# Shaping a minibinder against a moss MalT-like TPR protein

A binder that lies across protein helices has to cover nonpolar side chains without crowding them, while leaving nearby polar groups with a partner or with access to water. That was the problem at this largely helical site on the MalT-like TPR region domain-containing protein from Bryopsida.

Target sequence, possibly one domain of the protein: MASLQASIEWCKEGNKDHELLLLLVKKQQAISLYDNNEVNSAKAKFEELLELERKEYGGSSVIIAETLKYLGDVHVALKDKTQAAKHYSRALHILRKQLGPIDKTVKQFEQYIKQLNL

Starting minibinder, 64 residues: MSERDLEILERIVEEYRRRAGGSPEDRLEAAAEALREFRRAVPEAGDDPEELLEAASYIVRVIA

A model of the two together, with the target as the first chain:
């Protein structure tokens, strides 16, 4: 509720554009670490990013779901299936709530998780 | 994002990429200017969080 409204408000007013762009820069940096097989450094960076996103956009924002998906990927790479499933479940819950269960993005993410056989 | 909106975004981003300074702060400012210009050129984007996030992500990838 409050998190969904906060997501809509940043879009319409533009007064948080600098904060958004800064968070996206940090996200690109974390992704780059992950792509370069610096998995533990990527994990730390995504965890830091998640806290910043929660503070700025609330705990149920679609922005957070993407970060949780990457934390799931990190834990797959670390062979920690329990933690990977946890993060993916949280991301999927947010996406279903915010976008609806039949949304194309939700369906694609369900398939992505399923093919991982966690 | 429509092809028309994407063409607008690409043109804006190239302009601000050329003007951006070398520092991270200058690049972030150029990215913010590019996003403001995109909002002006495509006013409907302010009602579409997915389009704005897509545009902002592209801007960051190219400029910042």
């Amino acid at each position: 509720m409050a998190s969904l409204q906060a997501s809509i408000e940043w879009c319409k007013e533009g007064n948080k554009d600098h904060e958004l762009l800064l968070l996206l820069v940090k996200k690109q940096q974390a992704i780059s670490l992950y792509d370069n097989n610096e998995v533990n450094s990527a994990k730390a960076k995504f965890e830091e990013l998640l806290e910043l996103e929660r503070k700025e956009y609330g705990g149920s924002s679609v922005i957070i779901a993407e970060t949780l998906k990457y934390l799931g990927d990190v834990h797959v790479a670390l062979k920690d299936k329990t933690q990977a499933a946890k993060h993916y479940s949280r991301a999927l819950h947010i996406l279903r709530k915010q976008l609806g269960p039949i949304d194309k993005t939700v369906k694609q993410f369900e398939q992505y998780i399923k093919q991982l056989n966690l | 994002m429509s092809e028309r909106d994407l063409e607008i975004l690409e043109r804006i981003v190239e302009e601000y990429r050329r003007r951006a300074g070398g520092s991270p702060e200058d690049r972030l400012e150029a990215a913010a200017e590019a996003l403001r210009e995109f909002r002006r050129a495509v006013p409907e984007a302010g009602d579409d969080p997915e389009e704005l996030l897509e545009a902002a992500s592209y801007i960051v990838r190219v400029i910042a």

All structures and changes in binding were predicted by computation, and none was checked by experiment. Each trial mutated the reference, meaning the best design up to that point, and was compared with it. Mutations were carried forward only where stated.

Trial 1. R19A shortened binder Arg19, a first-helix residue with no stable contact to the target. The variant scored below the reference. Alanine had no stable partner either, so the contacts did not explain the loss.

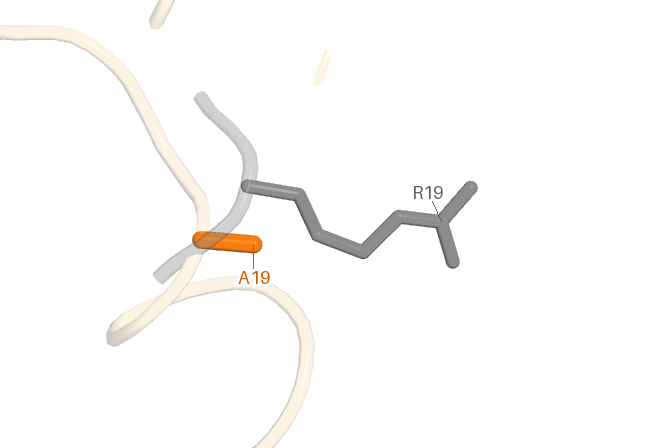
R19A is shown with the old side chain gray and the new one orange; target residues, blue in close-ups, are too distant to appear here. Each close-up shows one of several predicted models, with close polar atoms joined by dashes; a bond that most other predictions lack is treated as absent in the text.

Trial 2. L35A+P49A replaced binder Leu35, which rested against target Asp17 and Leu21, and binder Pro49, which lay on target Cys11. The pair was computed to be strongly unfavorable, and the binder could no longer be placed reliably. Lost nonpolar packing was a likely cause, though neither mutation was tested alone.

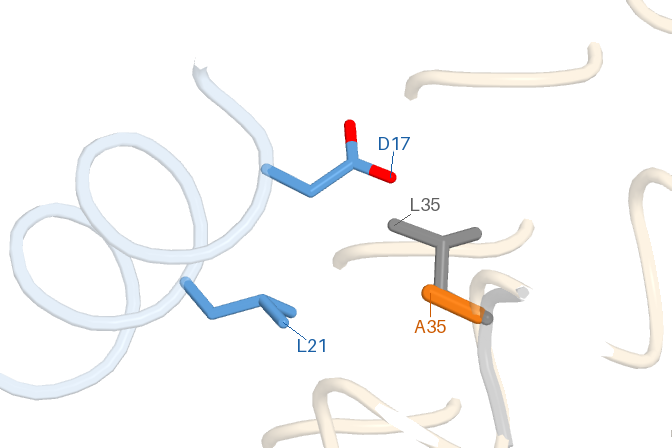
L35A is overlaid on the earlier design's pose, beside target Asp17 and Leu21.

Trial 3. V60I added a carbon to binder Val60, which sat in the fourth helix among target Leu21, Leu24 and Val25. It scored far below the reference. No dependable binding arrangement emerged, perhaps because this nonpolar patch left little room beyond a valine.

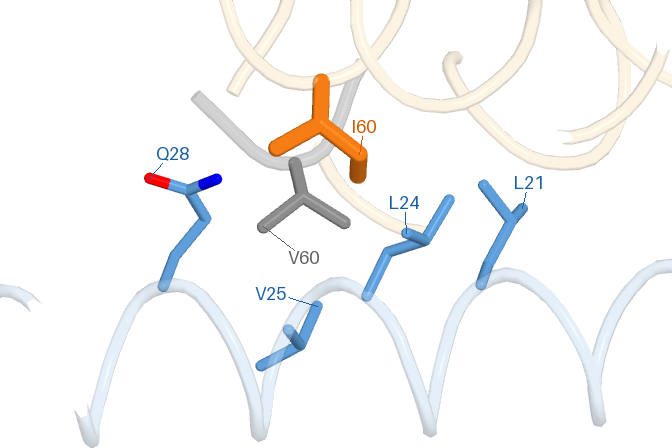
V60I is shown with target Leu21, Leu24, Val25 and Gln28.

Trial 4. R39V changed binder Arg39, which reached from the second helix to form a salt bridge with target Asp17 and a hydrogen bond to the backbone of target Cys11. The mutation was computed to be highly unfavorable and left the docking uncertain. Short, nonpolar valine can supply neither interaction, which probably accounted for the loss.

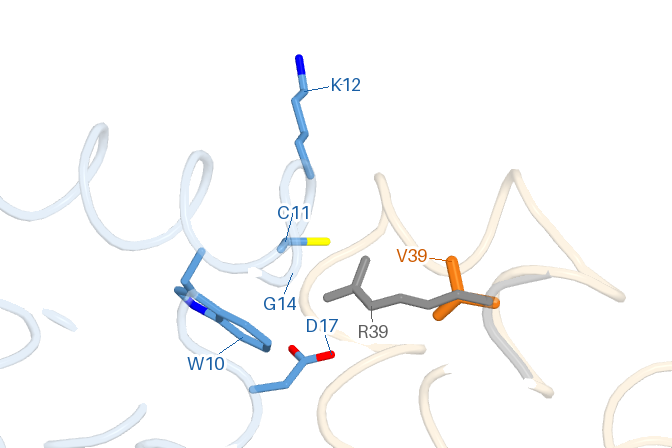
R39V is superimposed on the earlier pose, near target Trp10, Cys11, Lys12, Gly14 and Asp17.

Trial 5. R39H put histidine in place of the same arginine, the partner of target Cys11 and Asp17. The design scored far below the reference, again without a trustworthy placement. Polarity alone seemed insufficient: histidine can form hydrogen bonds, but it is shorter than arginine and mostly uncharged at neutral pH.

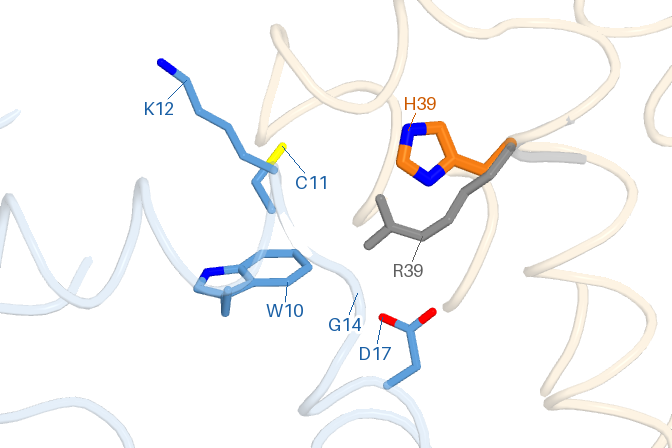
R39H is laid onto the earlier pose, with target residues including Cys11 and Asp17.

Trial 6. L35W+A45Y introduced aromatic rings at binder Leu35, next to target Asp17 and Leu21, and binder Ala45, which grazed target Cys11. The combination was computed to be very unfavorable. The complex could not be modelled with confidence; either ring may have been too bulky for its site.

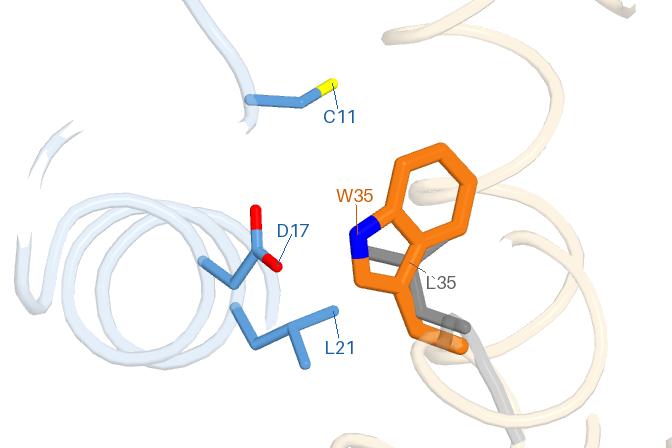
L35W appears with target Cys11, Asp17 and Leu21.

Trial 7. A32R lengthened binder Ala32, a second-helix residue that only brushed target Leu21. The variant scored above the reference and replaced it. Arg32 lay along target His18 and Leu21 and hydrogen-bonded to His18, suggesting that a long hydrocarbon stem with a polar tip suited this mixed surface. Elsewhere, binder Pro49 gained contact with target Trp10, while binder Leu28 lost contact with target Leu21.

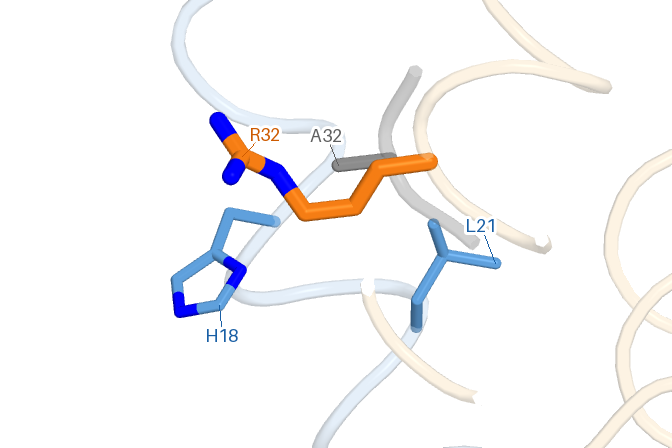
A32R is shown beside target His18 and Leu21.

Trial 8. R39K+L52F altered binder Arg39, bonded to target Cys11 and Asp17, and binder Leu52, which touched Cys11. Together they were computed to be strongly unfavorable. Lysine kept the salt bridge but not the backbone hydrogen bond, and phenylalanine met target Leu20 instead of Cys11. Binder Pro49 lost its contacts with target Trp10 and Cys11, and binder Gly46 its backbone hydrogen bond to target Lys12. Either mutation could have unsettled this region.

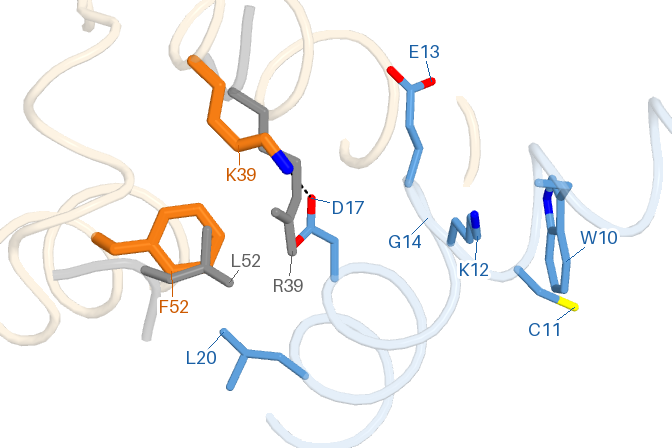
R39K+L52F is shown with target residues including Trp10, Cys11, Lys12, Asp17 and Leu20.

Trial 9. D47A removed the charge of binder Asp47, which formed a salt bridge from the third helix to target Lys12. It scored below the reference. Alanine made no lasting contact, and the hydrogen bonds from binder Arg39 and Gly46 to the target backbone disappeared, as did binder Pro49's contact with target Trp10. The salt bridge may have held these neighbors in place.

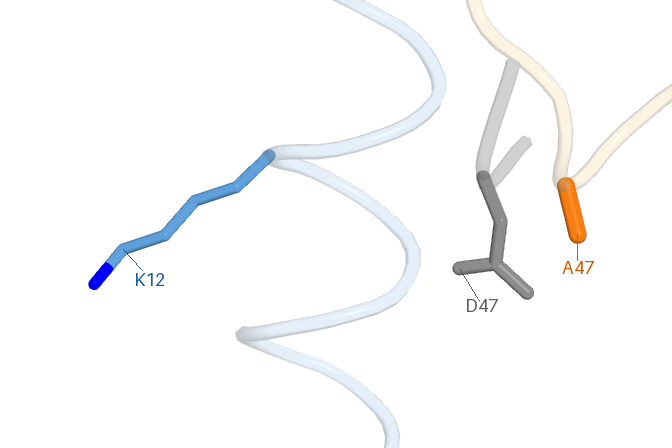
D47A appears with target Lys12.

Trial 10. A56G took the methyl group from binder Ala56, which touched target Leu20. The change was computed to be unfavorable. Glycine only skimmed target Leu21 and Leu24, and the binder shifted, gaining some packing on target Trp10 and Asp17 but losing hydrogen bonds to the backbone of target Cys11 and Lys12. The methyl may have served as a spacer or steadied the fourth helix.

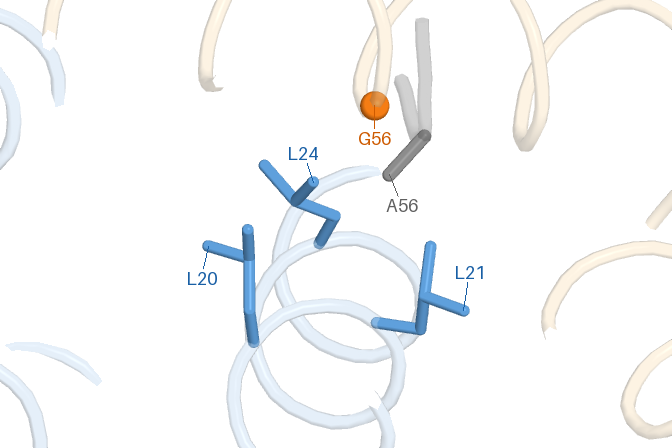
A56G is shown with target Leu20, Leu21 and Leu24.

Trial 11. S57W placed tryptophan at binder Ser57, which scarcely reached target Leu24. The variant scored about level with the reference and was not kept. Trp57 contacted target Leu24, Lys27, Gln28, Ile31 and Glu66 and hydrogen-bonded to Glu66. These contacts did not explain the result, although the cost of burying polar groups may have offset them.

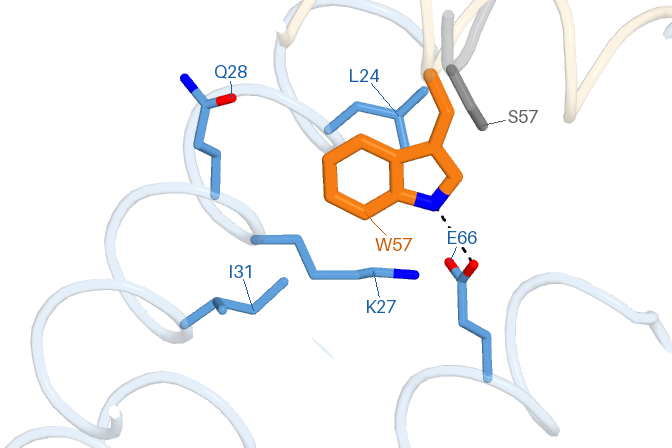
S57W is shown among target Leu24, Lys27, Gln28, Ile31 and Glu66.

Trial 12. L28I+P49T changed binder Leu28, then against target Leu22, and binder Pro49, against target Ile8, Trp10 and Cys11. The pair scored below the reference. Ile28 touched target Leu22 and Val25, whereas Thr49 found no regular partner. Among other rearrangements, binder Arg39 gained a salt bridge to target Glu13 but lost its hydrogen bond to Cys11. Losing the proline's packing was a plausible cause, but was not isolated.

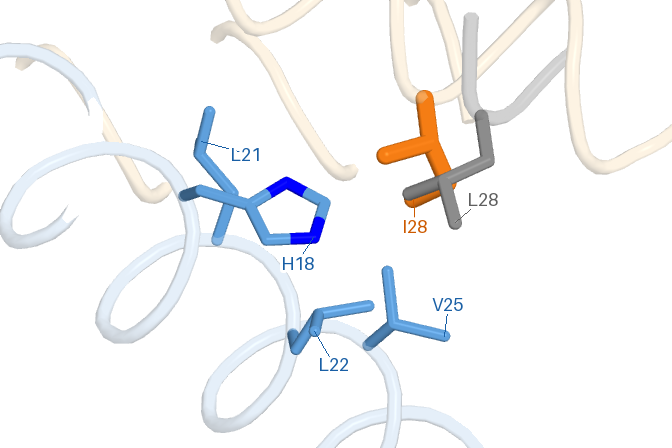
L28I appears with target His18, Leu21, Leu22 and Val25.

Trial 13. L28M+E50W replaced binder Leu28, on target Leu22, and binder Glu50, in marginal contact with target Leu99. The pair was computed to be strongly favorable and joined A32R in the new reference. Met28 spread across target His18, Leu21 and Leu22, while Trp50 covered target Val62, Leu95, Leu99 and Thr105. Both probably buried more nonpolar surface, and the trial could not divide the credit.

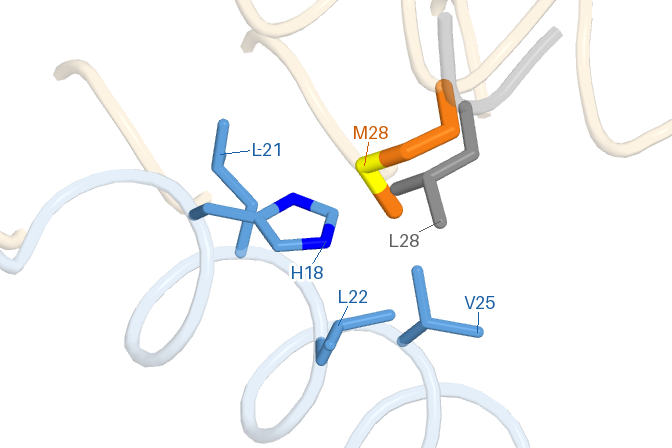
L28M is shown with target His18, Leu21, Leu22 and Val25.

Trial 14. D47R+W50R put arginines at binder Asp47, paired with target Lys12, and binder Trp50, on the patch around target Leu95 and Leu99. The design scored below the reference. Arg47 merely grazed target Cys11; Arg50 touched Leu99, formed a salt bridge with target Asp103 and hydrogen-bonded to target Thr105. The new polar contacts apparently did not repay the lost Lys12 pairing and aromatic packing.

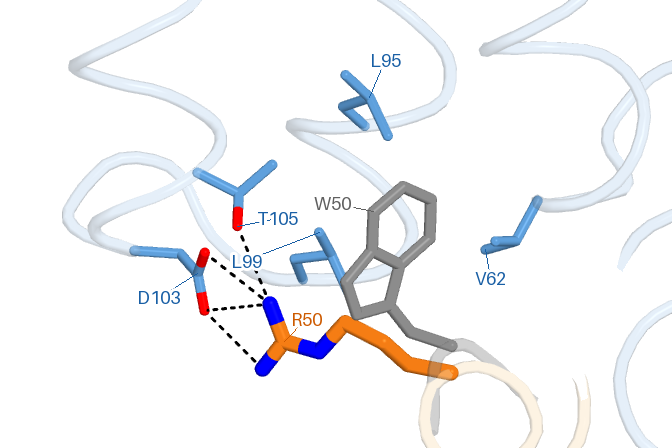
W50R is shown with target Val62, Leu95, Leu99, Asp103 and Thr105.

Trial 15. A64L enlarged the binder's terminal loop residue, Ala64, which lightly touched target Val25. It was computed to be favorable and was carried into the reference. Leu64 settled against Val25, probably extending the nonpolar interface at its edge. Binder Arg39 also gained a hydrogen bond to the backbone of target Trp10 and contact with target Gly14.

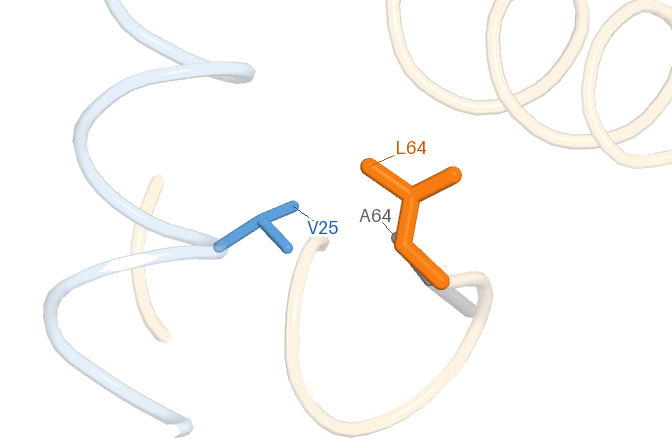
A64L appears beside target Val25.

Trial 16. W50F substituted a smaller aromatic for binder Trp50, which contacted target Val62, Glu66, Leu95, Leu99 and Thr105. The variant scored far below the reference. Phenylalanine kept the valine and leucine contacts but missed Glu66 and Thr105, and binder Leu53 also lost Glu66. This single mutation suggested that the full breadth of the indole ring mattered.

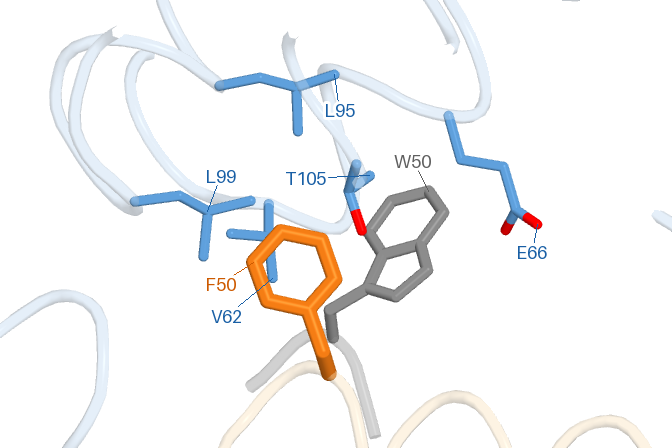
W50F is shown with target Val62, Glu66, Leu95, Leu99 and Thr105.

Trial 17. L53H brought a polar ring to binder Leu53, which nestled among target Leu24, Val62, Ile63 and Glu66. The mutation was computed to be highly unfavorable. Histidine retained Ile63 and Glu66, hydrogen-bonding to the latter, but gave up Leu24 and Val62. The hydrogen bond seemed a poor exchange for nonpolar packing.

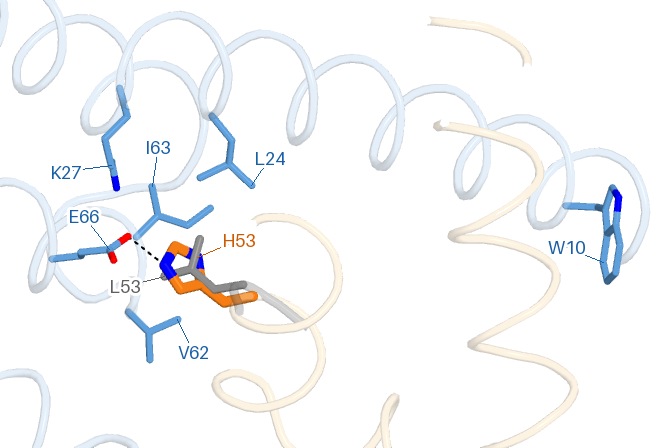
L53H appears with target residues including Leu24, Val62, Ile63 and Glu66.

Trial 18. M28K+L52Y changed binder Met28, on target His18, Leu21 and Leu22, and binder Leu52, on target Trp10 and Cys11. The pair scored far below the reference. Lys28 had no persistent contact. Tyr52 kept the leucine's partners, added target Leu20 and hydrogen-bonded to target Asp17, but binder Arg39 lost its bonds to the Trp10 and Cys11 backbone. Lost methionine packing, interference from tyrosine, or both may have been responsible.

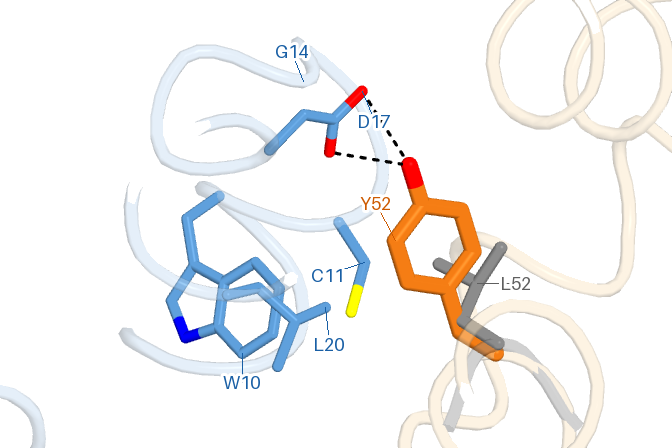
L52Y is shown with target Trp10, Cys11, Gly14, Asp17 and Leu20.

The best design came from trial 15. It carried L28M+A32R+E50W+A64L and scored far above the start, with a confidently predicted interface.

Final sequence: MSERDLEILERIVEEYRRRAGGSPEDRMEAAREALREFRRAVPEAGDDPWELLEAASYIVRVIL

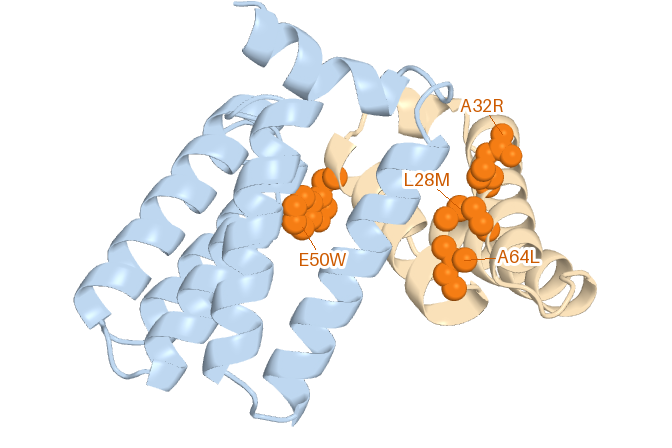
The whole final complex is shown with the target pale blue, the binder pale orange and the side chains that differ from the start as orange spheres.

The predictions favored a binder that combined broad nonpolar packing with specific polar anchors. Binder Trp50 covered the patch around target Leu95 and Leu99, Leu53 lay between target Leu24 and Val62, and compact Val60 and terminal Leu64 met target Val25. Binder Met28 and Arg32 laid long, flexible side chains over target His18 and Leu21, while Pro49 and Leu52 covered target Trp10 and Cys11, although positions 28, 49 and 52 were tested only in double mutants. The anchors were binder Arg39, reaching target Asp17 and the backbone of Trp10, Cys11 and Glu13, and acidic Asp47, facing target Lys12.

The predictions disfavored replacing either anchor, and likewise phenylalanine at binder position 50, histidine at 53, glycine at 56 and isoleucine at 60. Double mutants that resized Leu35 or put an aromatic ring at 52 also fared poorly. Extra contact alone, as with tryptophan at 57, did not ensure better predicted binding.